# Mutations in a minibinder against the acetylase RimI

Target, ribosomal protein S18 acetylase RimI from Streptomyces wuyuanensis: MSDLRTRAAGPADLDAVLAFWKTAAEGTSISDDRDGVERLVARDPAALILAERDGALVGTVIAGFDGWRCHLYRLAVRPDHRRQGIAGALLRAAEERFLRLGGRRGDAMVLDRNESAHPAWRAAGYAPEPQWSRWVKPLA

Starting minibinder, 66 residues: NLDEIKEYYRSLGYRVFEYIDGDDPTLYLLFLFDEDDNPKATLYLRRIEKSDGSYYFYLESIKIYN

In silico complex, binder last:
């Protein structure tokens, strides 16, 4: 059986992560540039969690704790490695991090059109909260 | 002994995922899932360095899910 490991990303991982997101993540973000991810890792060295199998990057999650709230970003699994429990393991790792930092609730923005991802989020215990909406303003 | 622990649980039919905590690298977690990807347990392991520079893993606790 192949060994799956999760660990925090370092600066040397960031080019691979950015390339990974182009093929494995749904949607795009202004924050997906190199400078943005570098700032993330510099400010919170343990937030970007990688899943590796045999040394190859197969998944990511950002377990962002801002000192108050717990936010999940960029949960992504390589398409040919999906449905092998990797997303669930990444979420467990993020949730364990949040609990140790004093967090009590995790949240994520999940694209409505990304229907194939919804069962994995539900299996991990997440549920949508339709009474809220996201209000956005570009700052640059 | 970490590989032996992983293989033991794999032999019992679990899918085993390792997590090395980024905030405390001596903390290792093993997430155990069944074959349907239901979480079954989490093992909380502490890496202990011996006086001779070698190390072993001490099981601090287990969390069992339904």
């Amino acid at each position: 059986m192949s060994d799956l490991r999760t660990r925090a990303a370092g600066p040397a991982d960031l080019d691979a992560v950015l390339a990974f997101w182009k093929t494995a993540a749904e949607g795009t973000s202004i924050s997906d540039d190199r400078d943005g991810v570098e700032r993330l890792v510099a400010r919170d060295p343990a937030a970007l969690i990688l899943a590796e199998r045999d040394g190859a990057l197969v998944g990511t999650v950002i377990a962002g704790f801002d000192g108050w709230r717990c936010h999940l970003y960029r949960l992504a699994v390589r398409p040919d490695h999906r449905r092998q429990g990797i997303a669930g393991a990444l979420l467990r790792a993020a949730e364990e991090r949040f609990l140790r930092l004093g967090g009590r609730r995790g949240d994520a923005m999940v694209l409505d059109r990304n229907e194939s991802a919804h069962p994995a989020w539900r299996a991990a215990g997440y549920a949508p909260e339709p009474q809220w909406s996201r209000w956005v303003k570009p700052l640059a | 002994n970490l590989d032996e622990i992983k293989e033991y649980y794999r032999s019992l039919g679990y899918r085993v995922f390792e997590y090395i905590d980024g905030d405390d690298p001596t903390l290792y977690l093993l997430f155990l899932f069944d074959e349907d990807d239901n979480p079954k347990a989490t093992l909380y392991l502490r890496r202990i360095e011996k006086s001779d520079g070698s190390y072993y893993f001490y099981l601090e606790s287990i969390k069992i899910y339904n």

The site comprised the target's N-terminus and first strand (M1 to A8), a helix running from I86 to L101, and nearby loops. The binder's first strand paired with the target strand, while side chains from its sheet met the helix. All structures and binding changes described here were computational predictions rather than observations. Each mutant was made from, and compared with, the best design so far, termed the incumbent.

## Y to S at position 19

Binder Y19, in the first strand, lay against target T6, I49 and A93. Mutation to serine seemed to help predicted binding and was carried forward. S19 hydrogen-bonded to target T6, and binder F31 gained contact with target A89. The smaller side chain may have let the sheet settle closer to the helix.

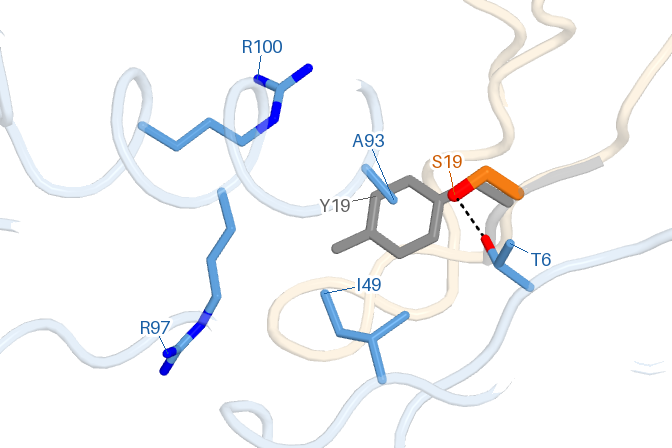
Y to S at position 19 beside target T6, I49, A93, R97 and R100, with the old side chain gray, the new one orange and target residues blue. Only one of the repeated predictions is pictured each time, with dashes for its possible hydrogen bonds; the text goes by what most predictions agree on, which may be fewer bonds.

## G to D at position 22 and F to L at position 31

Binder G22, in a loop, grazed target A8 and A46; F31, in the second strand, rested on target A89, R92, A93 and E96. Aspartate and leucine at these positions left a much weaker predicted binder, and the incumbent stood. No reliable binding arrangement emerged, and the effects of the two mutations could not be separated.

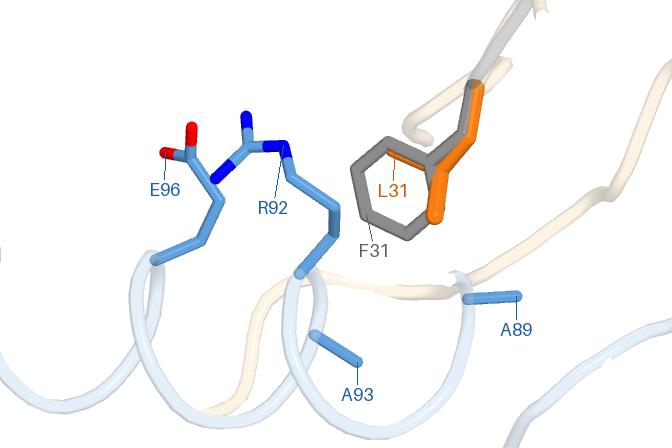
F to L at position 31, superimposed on the incumbent's pose, with target A89, R92, A93 and E96.

## F to W at position 31

Binder F31, seated on the helix around target A89 and A93, was changed alone to tryptophan. Predicted binding was severely impaired, and the mutant was discarded. It could not be placed confidently on the target. The surface formed by these alanines may have accommodated a phenyl ring but not the larger indole.

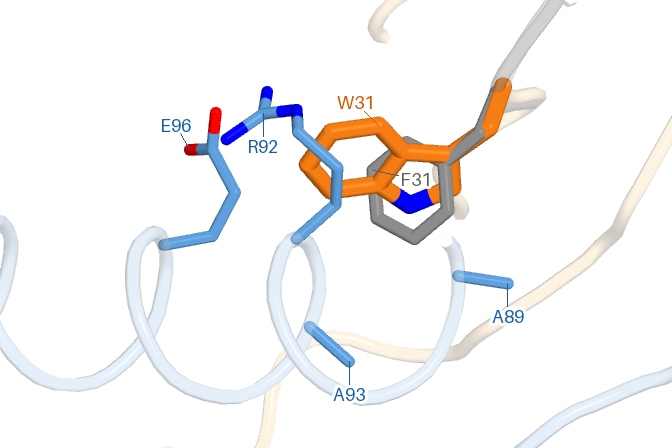
F to W at position 31, overlaid on the incumbent's pose, with target A89, R92, A93 and E96.

## E to D at position 18 and F to Y at position 31

Binder E18 paired through its backbone with target L4 and T6, touched R5 and lay near the like-charged D3. It became aspartate, while the helix-facing binder F31 became tyrosine. The pair seemed to hurt predicted binding greatly and was dropped. No dependable complex was obtained. Burying a hydroxyl against the helix could have been costly, although the shorter acid may also have contributed.

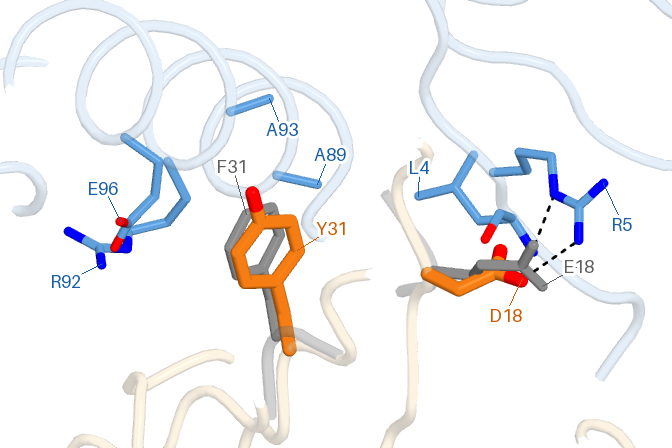
F to Y at position 31 and E to D at position 18, with target L4, R5, A89, R92, A93 and E96.

## T to I at position 42

Binder T42, in the third strand, hydrogen-bonded to target R92. Isoleucine left a weaker binder in the model and was not kept. I42 leaned on target E96 instead, binder F17 lost target G85 and I86, and binder D3 approached the like-charged target D3. The cost may have come from these wider adjustments as well as the missing hydroxyl.

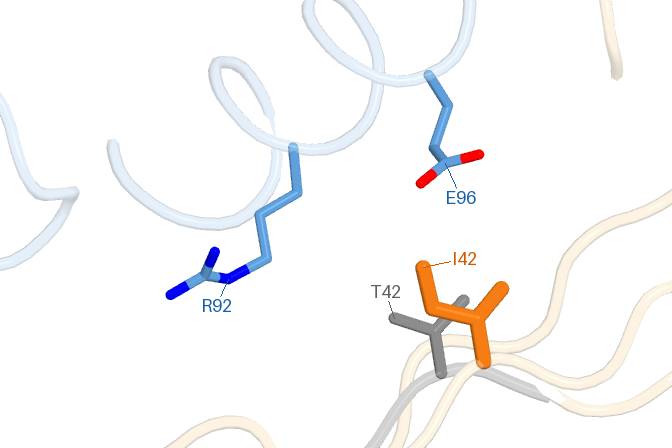
T to I at position 42, with target R92 and E96.

## F to Q at position 33

Binder F33, in the second strand, covered target G88 and A89. With glutamine there, computed binding was improved, and the mutant became the incumbent. Q33 lay along target R92 and hydrogen-bonded to it, while binder T42 and Y65 gave up their bonds to that arginine. Binder R15, D37 and P39 gained contact with target L4, Q84 and R92, respectively. A flexible polar residue perhaps suited this end of the helix better than a rigid ring.

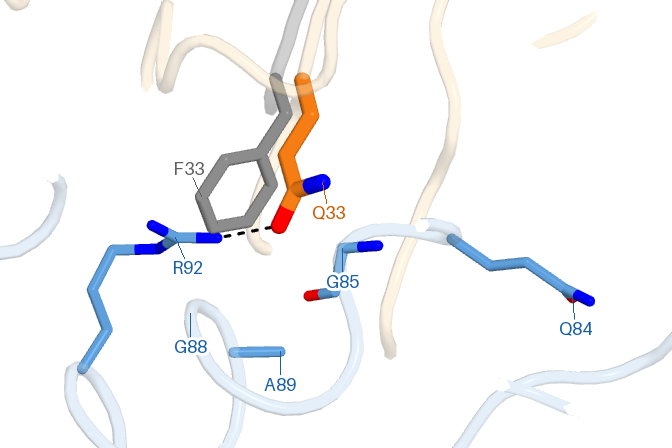
F to Q at position 33, with target Q84, G85, G88, A89 and R92.

## E to W at position 18

Binder E18, paired with the target strand and touching target R5, was replaced by tryptophan. This seemed to hurt modelled binding, so glutamate stayed. W18 contacted target D3 and R5 and hydrogen-bonded to D3, but binder I20 lost its backbone bond to target T6. Frayed strand pairing may have outweighed the relief of charge repulsion.

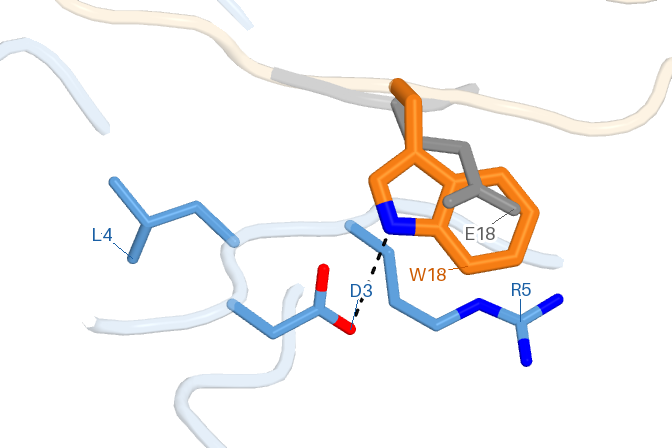
E to W at position 18, with target D3, L4 and R5.

## Y to K at position 44

Binder Y44, in the third strand, lay against target E96 and hydrogen-bonded to it. Lysine left a weaker predicted binder and was rejected. K44 made no persistent contact with the target despite its complementary charge. The rigid ring had probably positioned a hydrogen-bond donor in a way that a mobile lysine could not.

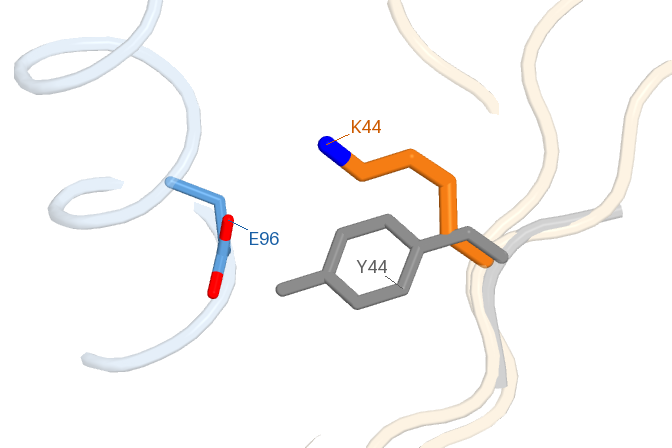
Y to K at position 44, with target E96.

## D to M at position 21 and L to M at position 29

Binder D21, in a loop, formed a salt bridge with target R100, and L29, in the second strand, touched target E96. With methionine at both, predicted binding was improved, and both were retained. M21 spread across target E96, R97 and R100, M29 kept the E96 contact, and binder D24 took over the bridge to R100. Methionine plausibly exploited the aliphatic stems of these charged residues, though neither mutation was tested alone.

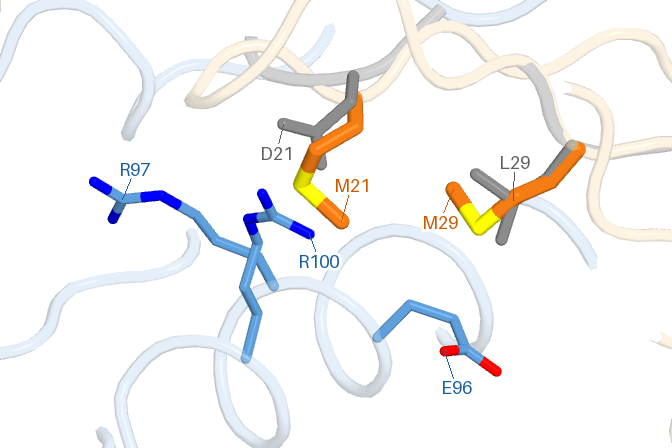
D to M at position 21 and L to M at position 29, with target E96, R97 and R100.

## D to M at position 23 and D to L at position 37

Binder D23 formed a salt bridge with target R97 near target D44, and binder D37 hydrogen-bonded to the backbone of target G85. Changing these loop residues to methionine and leucine seemed to hurt computed binding badly, and neither was kept. The binder shifted, neither new side chain held a stable contact, and binder M21 parted from target R97. The lost polar interactions may have helped fix the binder's position.

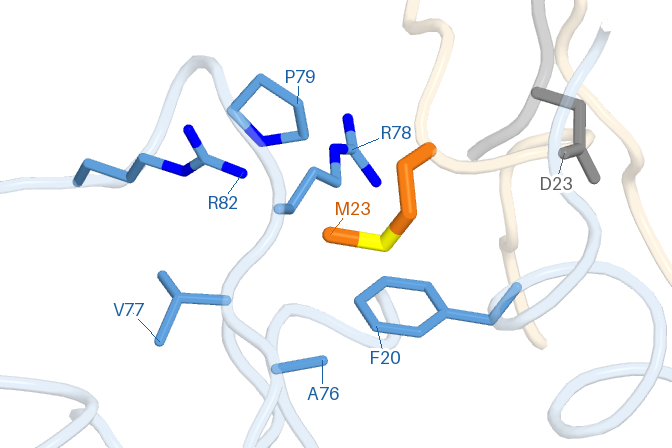
D to M at position 23, with the old binder superimposed on the new pose near target F20, A76, V77, R78, P79 and R82.

## D to L at position 23

Binder D23, the partner of target R97, was next mutated alone to leucine. This left a far weaker predicted binder, and the incumbent remained. The mutant found no well-defined position on the target. Because leucine is roughly aspartate's shape but nonpolar, the result suggested that the salt bridge mattered more than any repulsion from target D44.

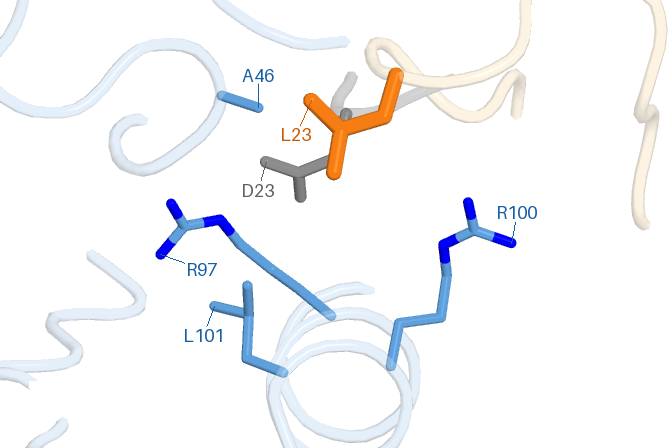
D to L at position 23, with target A46, R97, R100 and L101.

## R to D at position 10 and P to A at position 39

Binder R10, in the helix, touched target M1, and P39, in a loop, touched target R92. With aspartate and alanine in their places, modelled binding was improved, giving a new incumbent. D10 still met target M1, whereas A39 only brushed R92. Binder Q33 moved from target R92 to hydrogen-bond with the G85 backbone, binder K6 gained contact with M1, and binder R46 no longer sat near the like-charged target R100. The benefit may have been indirect and could not be assigned to either mutation.

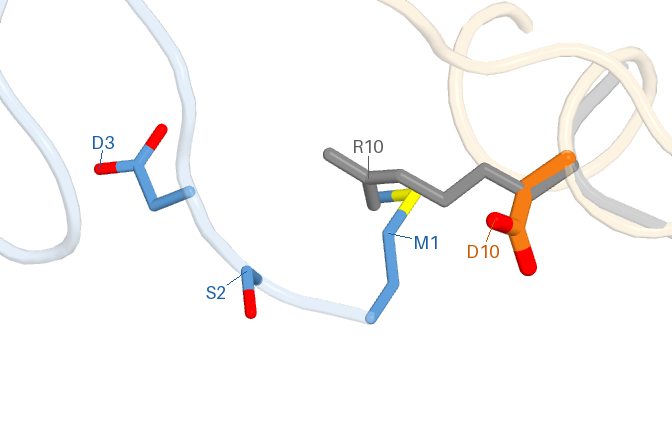
R to D at position 10, with target M1, S2 and D3.

## D to Y at position 23 and A to R at position 39

Binder D23 still bridged to target R97, and A39 scarcely reached target R92. Tyrosine and arginine here seemed to hurt predicted binding severely and were not adopted. No trustworthy pose resulted. Loss of the salt bridge would fit the other position 23 mutants, although repulsion between binder R39 and target R92 was also possible.

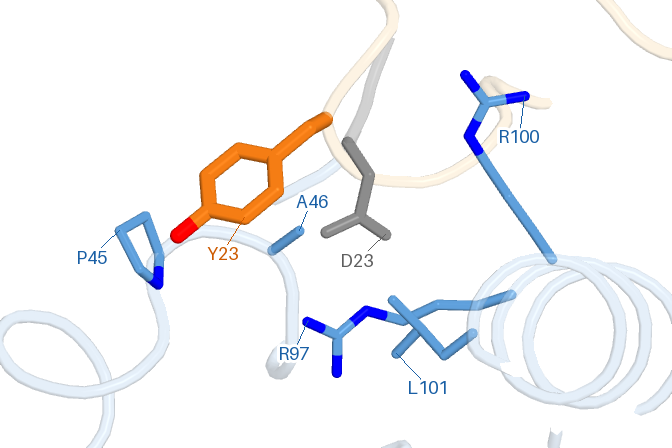
D to Y at position 23, overlaid on the incumbent's pose, with target P45, A46, R97, R100 and L101.

## F to M at position 17 and E to Q at position 18

Binder F17, in the first strand, nestled among target L4, G85, I86 and A89, while E18 paired with the target strand. Methionine and glutamine left a much weaker binder by prediction and were dropped. Q18 preserved the pairing and the contact with target R5, but M17 reached only L4 and A89, and binder Q33 lost its bond to target G85. Removal of the ring was the likelier cause, though it was not isolated.

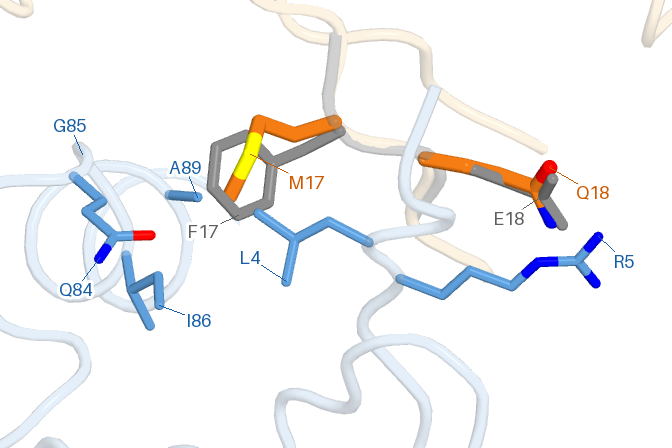
F to M at position 17 and E to Q at position 18, with target L4, R5, Q84, G85, I86 and A89.

## R to E at position 15 and I to V at position 20

In the binder's first strand, R15 touched target L4 and Q84 and hydrogen-bonded to the Q84 backbone, while I20 paired with target T6. With glutamate and valine, predicted binding was impaired, and the incumbent stood. V20 kept the pairing; E15 formed a salt bridge with target R53 but left Q84, and binder Q33 swung from target G85 back to R92. The new bridge perhaps failed to compensate for releasing that loop, although valine may have shared the cost.

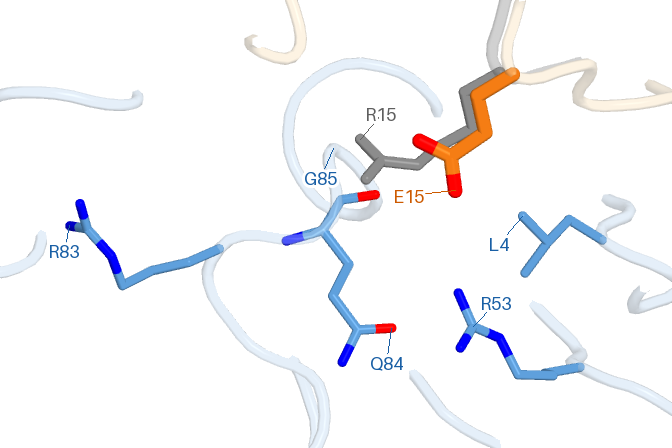
R to E at position 15, with target L4, R53, R83, Q84 and G85.

## M to R at position 29

Binder M29 rested against target E96. Arginine seemed to hurt modelled binding greatly and was discarded. The complex was too uncertain for contacts to explain the loss. Arginine might have paired with E96, but its charge may have been poorly tolerated so near target R100.

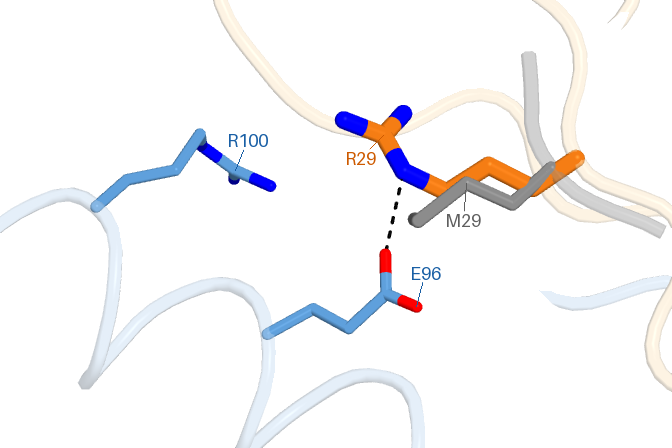
M to R at position 29, with target E96 and R100.

## The resulting design

Best design overall: NLDEIKEYYDSLGYRVFESIMGDDPTLYMLFLQDEDDNAKATLYLRRIEKSDGSYYFYLESIKIYN

This binder carried Y to S at position 19, F to Q at 33, D to M at 21, L to M at 29, R to D at 10 and P to A at 39. It was predicted to bind far better than the starting design, with a confidently modelled interface.

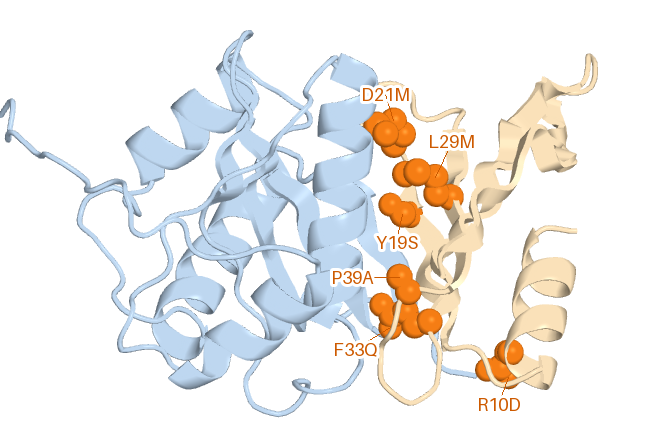
The final complex, with the target pale blue, the binder pale orange and side chains differing from the start shown as orange spheres.

## What the predictions favored

The predictions favored backbone pairing of binder positions 18 and 20 with target L4 and T6, with a small polar residue at 19. Phenylalanine suited position 17, between target L4 and the start of the helix, and position 31, over target A89 and A93. Farther along the helix, target E96, R97 and R100 were best met by methionines at binder 21 and 29, tyrosine at 44, and acids at 23 and 24. Binder R15 and Q33 supplied hydrogen bonds to the backbone of target Q84 and G85.

The predictions argued against tryptophan at binder 18 or 31, isoleucine at 42, and basic residues at 29 or 44, even beside the acidic target E96. Every mutant that replaced binder F17, D23 or F31 was predicted to bind far more weakly, although only D23 and F31 were tested by single mutations.